The target is a PemK/MazF family toxin from a type II toxin-antitoxin system of Leuconostoc. The site considered here is a patch where strands, loops and a helix near the C-terminus come together.

Target sequence: MLSIKQGSIAFIDAEPHAGKEYGGHDTTTGNIRRPVIVISGNDFNRVSGSFVMVFPITSQDKSRNPLAFPVLTNVQEGGIKGYIMATQILGYDFEARHGEVVGELDPGTTRKLAKIAQAMFK

The binder is an 87-residue minibinder that starts from this sequence: GHPRLYWFAVSDGFTNDQIMDLLAEEISKLKGFSFEEVKKELEKLVKRFNKKLKNYDFTLSEEEGKLVLIVKSKKTNKEMTFVIRVN

All structures and changes in binding described here are computed predictions, and none was measured in the lab. Each variant is made from the best design so far, called the template, and compared with it.

The first variant combines S11D in the binder's first strand with M80R in its fourth, and is predicted to be deleterious. Both edits put a charge on a neutral position. Neither this variant nor the starting design can be placed reliably on the target, so contacts cannot explain the result.

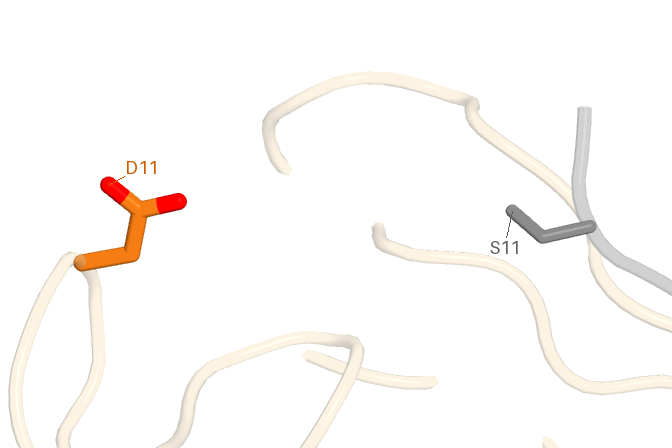
S11D, with the old binder laid onto the new pose, the old side chain gray and the new one orange; target residues are blue in the close-ups, but none is near enough to draw here. Dashes in these pictures mark polar contacts in a single prediction; the text follows the consensus of the predictions, so the two can differ.

F8S with S11L, both in the first strand, is predicted to destabilize the complex. One edit removes an aromatic ring and the other adds a branched hydrophobic side chain. The binding mode remains uncertain, and the starting design stays the template.

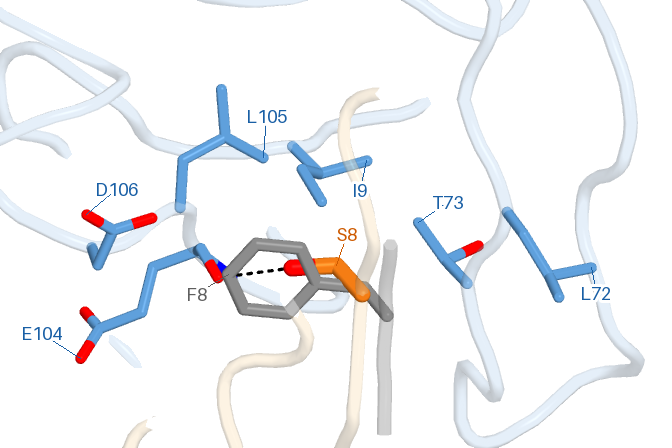
F8S beside target residues including Thr73, Leu105 and Asp106.

Pairing F8H with K66F, in the third strand, is predicted to be beneficial. The binder now takes a well-defined position, with its His8 resting against target Thr73, Leu105 and Asp106 and hydrogen bonding to both the backbone and side chain of Asp106. Histidine keeps a flat ring while adding nitrogens that phenylalanine lacks, which plausibly suits this partly polar spot. Binder Phe66 makes no consistent contact, but the two edits were not tested apart. Both enter the template.

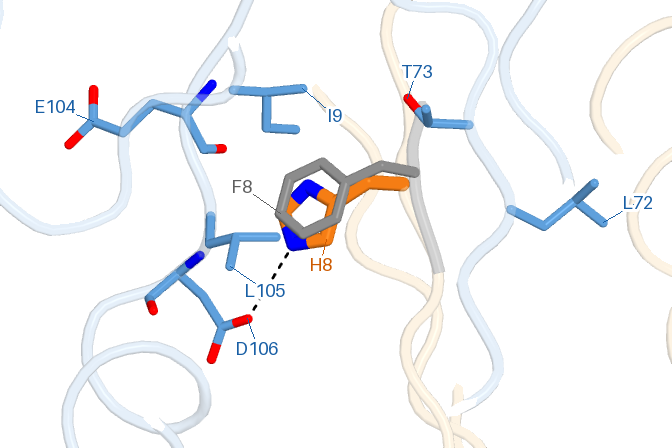
F8H with target Thr73, Leu105, Asp106 and their neighbors.

V10A, in the first strand, is predicted to destabilize the complex strongly. Binder Val10 sits against target Val71, Ile84 and Thr109, a largely hydrophobic cluster. Alanine is two methyl groups smaller and probably leaves this space underfilled, and the binder no longer has a clear placement.

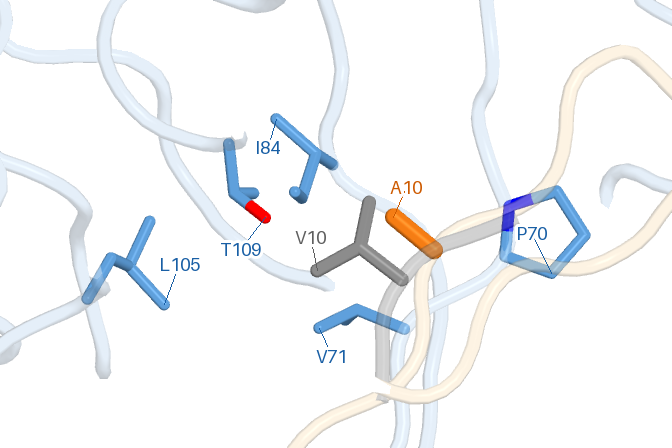
V10A among target residues including Val71, Ile84 and Thr109.

Y6H in the first strand, together with D21Y in the first helix, is predicted to be highly deleterious. In the template, binder Tyr6 only grazes target Asn74, while binder Asp21 forms a salt bridge with target Lys81. Tyrosine cannot supply that negative charge, but the variant's pose is unreliable and either edit could be responsible.

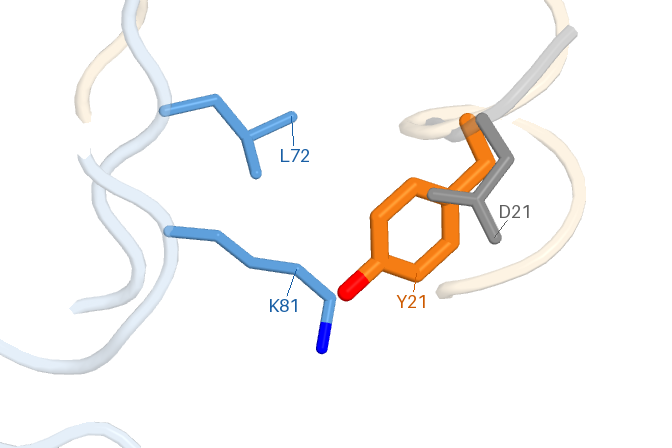
D21Y with target Leu72 and Lys81.

The single edit W7E, in the first strand, is predicted to destabilize the complex. Binder Trp7 lies along target Leu72, Thr73 and Asn74, and its backbone hydrogen bonds to the latter two. Glutamate could in principle make the same backbone bonds, yet the binding mode becomes uncertain, suggesting that the broad indole ring helps hold the strand in place.

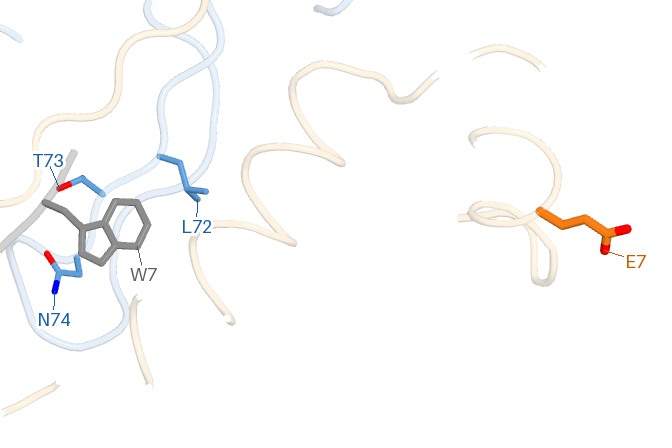
W7E laid onto the template's pose, with target Leu72, Thr73 and Asn74.

At the same position, W7T is predicted to be strongly deleterious, again leaving no dependable pose. Threonine is uncharged and generally at home in strands, so glutamate's charge is unlikely to be the whole story. Both replacements give up tryptophan's large packing surface.

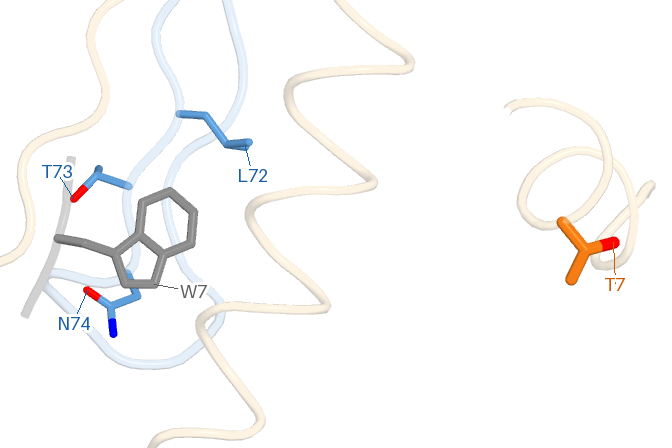
W7T superposed on the template's pose, beside target Leu72, Thr73 and Asn74.

V10Q is predicted to destabilize the complex severely. It offers a longer, polar side chain to target Val71, Ile84 and Thr109, and the binder loses its defined position. Burying an amide is costly without suitable hydrogen-bond partners. Taken with V10A, this suggests that both size and hydrophobicity matter here.

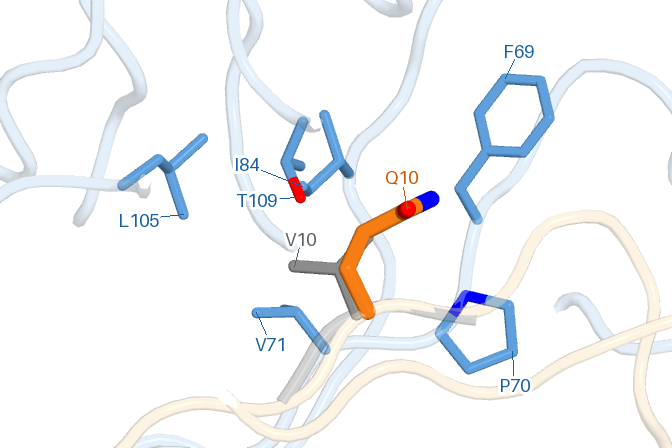
V10Q with target Val71, Ile84, Thr109 and nearby residues.

H8E is predicted to be deleterious. The ring that hydrogen bonded to target Asp106 becomes a carboxylate, which cannot normally donate hydrogen bonds and may be repelled by the aspartate. No reliable pose remains. Because binder Phe66 is still present, this variant shows that His8 matters to the prediction in its own right.

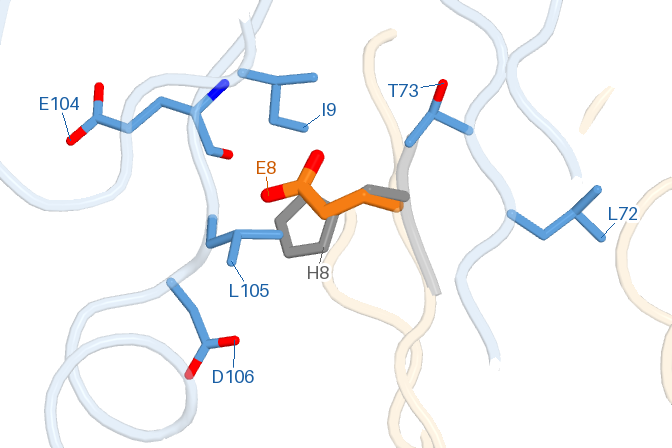
H8E near target residues including Glu104, Leu105 and Asp106.

The combination of A24W in the first helix and M80V in the fourth strand is predicted to destabilize the complex. Binder Ala24 touches target Leu72, and binder Met80 touches target Pro70. Tryptophan may crowd the first contact and valine may fall short of the second, though the variant's placement is too uncertain to tell.

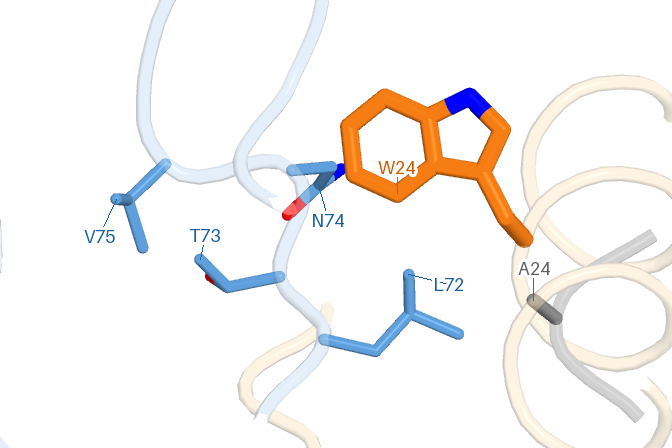
A24W laid onto the template's pose, with target Leu72 through Val75.

S11A is predicted to stabilize the complex. Like the serine before it, binder Ala11 lies against target Pro70 and shares a backbone-to-backbone hydrogen bond with it. Next door, binder Asp12 gains a contact with target Phe69. Dropping the hydroxyl may let this end of the strand settle more comfortably against the nonpolar proline ring. The edit is carried forward.

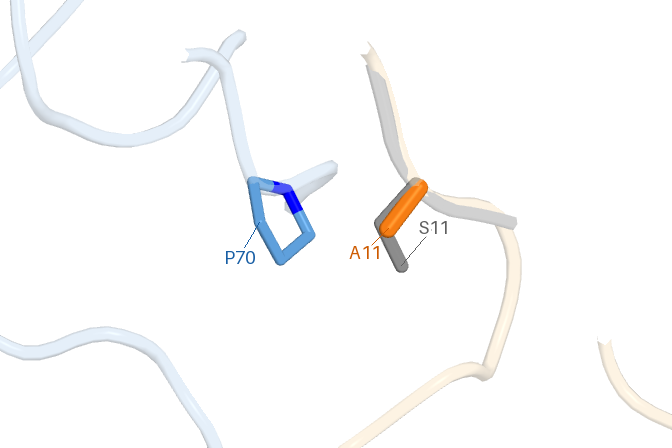
S11A beside target Pro70.

A11M with D12F, in the loop after the first strand, is predicted to be neutral. Binder Met11 keeps the same interactions with target Pro70, while binder Phe12 reaches beyond target Phe69 to Thr109, Lys112, Leu113 and Ile116 on the helix. The contacts do not explain why this extra packing brings no gain, a reminder that touching more of the target need not improve a design. Neither edit is kept.

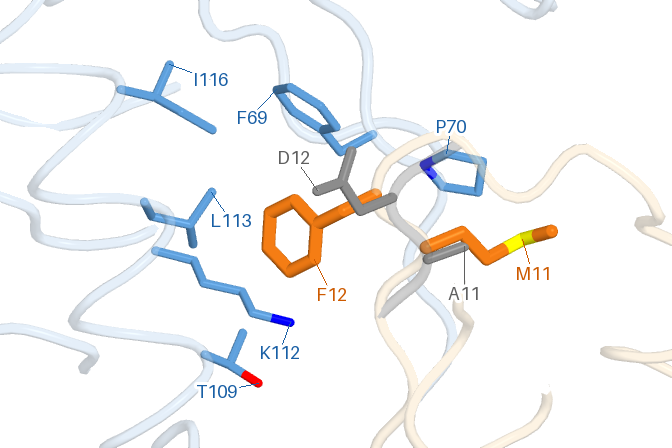
D12F and A11M with target Phe69, Pro70, Thr109, Lys112, Leu113 and Ile116.

Y6F plus H8W is predicted to be highly deleterious. Binder Tyr6 only brushes target Asn74 and Val75, whereas binder His8 is hydrogen bonded to target Asp106. The bulkier tryptophan may not fit with the same bonding geometry, making it the likelier cause of the lost pose, although it is not isolated here.

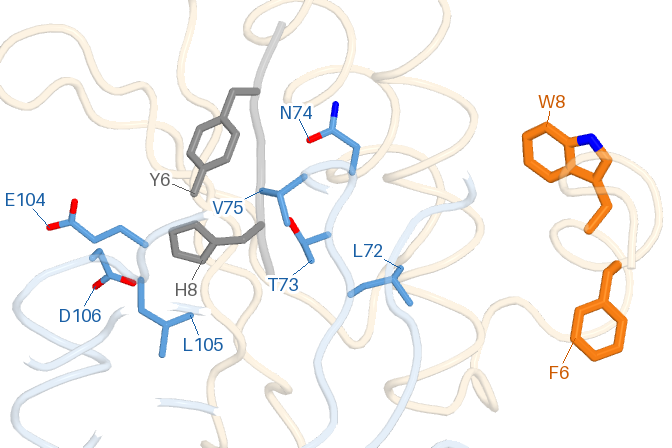
H8W and Y6F laid onto the template's pose, with target Leu72 through Val75 and Glu104 through Asp106.

Placing arginine at both positions, Y6R and H8R, is predicted to destabilize the complex greatly. A positive charge might seem a good match for target Asp106, but no clear binding mode emerges. A long, flexible side chain may be a poor substitute for a compact ring, and the edit at binder position 6 may add to the cost.

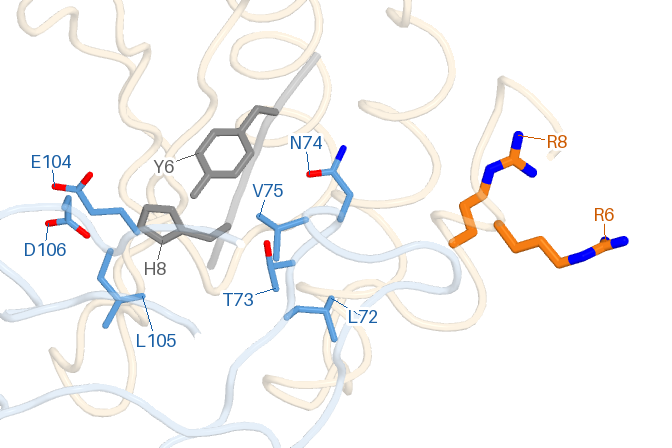
H8R and Y6R superposed on the template's pose, near target residues including Asn74, Val75 and Asp106.

H8N with M20H, in the first helix, is predicted to be strongly deleterious. Asparagine can hydrogen bond but lacks the ring that lay against target Thr73 and Leu105. Binder Met20, which lightly touches target Pro70 and Leu72, becomes more polar. Either change could account for the variant's uncertain placement.

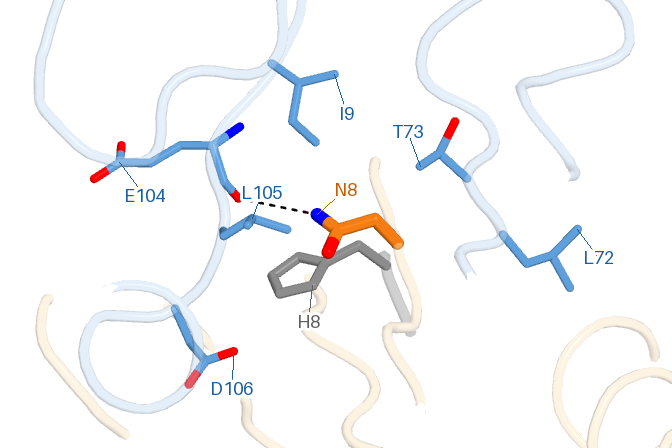
H8N with target Thr73, Leu105, Asp106 and surrounding residues.

Together, V10Y and A11M are predicted to destabilize the complex sharply, and the pose becomes unreliable. Methionine at binder position 11 preserved the contact with target Pro70 when paired with D12F, so suspicion falls on the tyrosine. It is probably too large for the space beside target Val71, Ile84 and Thr109.

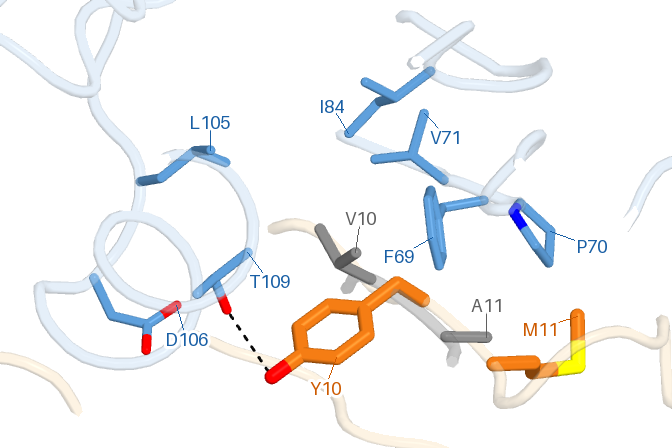
V10Y and A11M with target residues including Pro70, Val71, Ile84 and Thr109.

H2P, in the binder's N-terminal loop, is predicted to be highly deleterious. Binder His2 has no persistent contact with the target, so the contacts do not explain why the defined pose disappears. Proline restricts the backbone and might disturb the approach to the first strand, but that is conjecture.

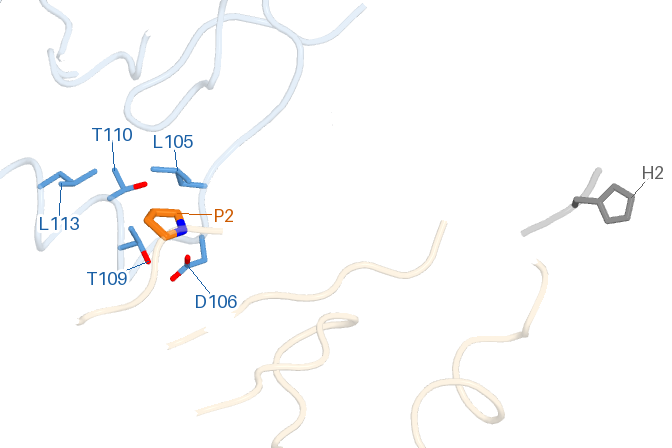
H2P laid onto the template's pose, with target Leu105, Asp106, Thr109, Thr110 and Leu113.

V83G, in the fourth strand, is predicted to destabilize the complex. Binder Val83 leans on target Asp106. With glycine, the binder adopts a different pose in which this position only skims target Leu72, Thr73 and Asp106. Glycine removes the packing side chain and may also loosen the strand.

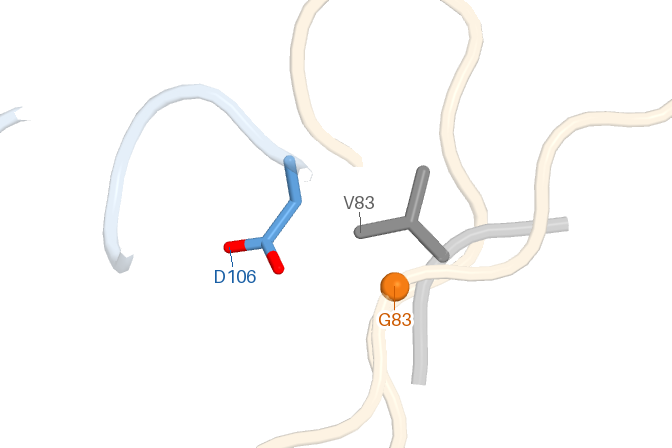
V83G beside target Asp106.

D12L combined with V83G is predicted to stabilize the complex strongly. Binder Leu12 keeps the contact with target Phe69 and adds one with Lys112, while binder Gly83 scarcely reaches target Asp106. Elsewhere, binder Glu63 and Glu64 come against target Pro107, and Glu63 forms a salt bridge with target Arg111. The bridge from binder Asp21 to target Lys81 is lost. Since V83G alone was unfavorable, leucine probably drives the gain, as it suits an aromatic ring and lysine's hydrocarbon stem better than aspartate does. D12L was not tested alone, however, so the edits may cooperate. Both are kept.

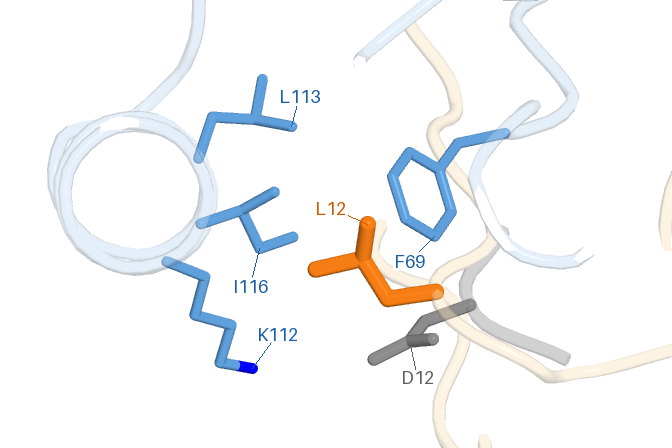
D12L with target Phe69, Lys112, Leu113 and Ile116.

This variant is the best overall. It carries F8H, S11A, D12L, K66F and V83G, and is predicted to form a far more stable complex than the starting design, with a confidently modelled interface.

Final sequence: GHPRLYWHAVALGFTNDQIMDLLAEEISKLKGFSFEEVKKELEKLVKRFNKKLKNYDFTLSEEEGFLVLIVKSKKTNKEMTFGIRVN

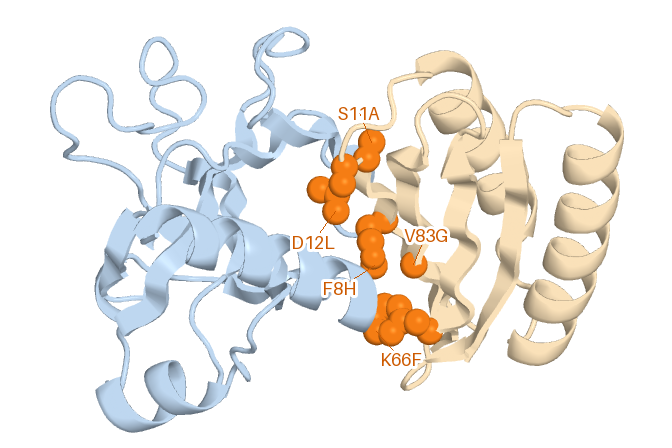
The whole final complex, with the target pale blue, the binder pale orange and the side chains that differ from the start as orange spheres.

The predictions favor a binder whose first strand pairs with the target's backbone, through hydrogen bonds from binder Trp7, Ala9 and Ala11 to target Asn74, Leu72 and Pro70, respectively. Along that strand they favor a broad aromatic at position 7, histidine at 8 to pack and hydrogen bond at target Asp106, and a compact hydrophobic valine at 10. Alanine is preferred to serine at 11. Leucine at 12, facing target Phe69 and Lys112, is favored in the company of Gly83, whereas phenylalanine there, paired with Met11, is neutral.

Around this core in the final model, binder Met20 meets target Pro70 and Leu72, and binder Phe66 now lies across target Glu104 through Pro107. Binder Glu63, Glu79 and Arg85 form salt bridges with target Arg111, Lys112 and Glu104, respectively, though these were never tested by edits. The predictions argue against replacing binder Trp7 with smaller polar residues, exchanging His8, making position 10 smaller, polar or much bulkier, placing proline at position 2, or introducing Gly83 on its own.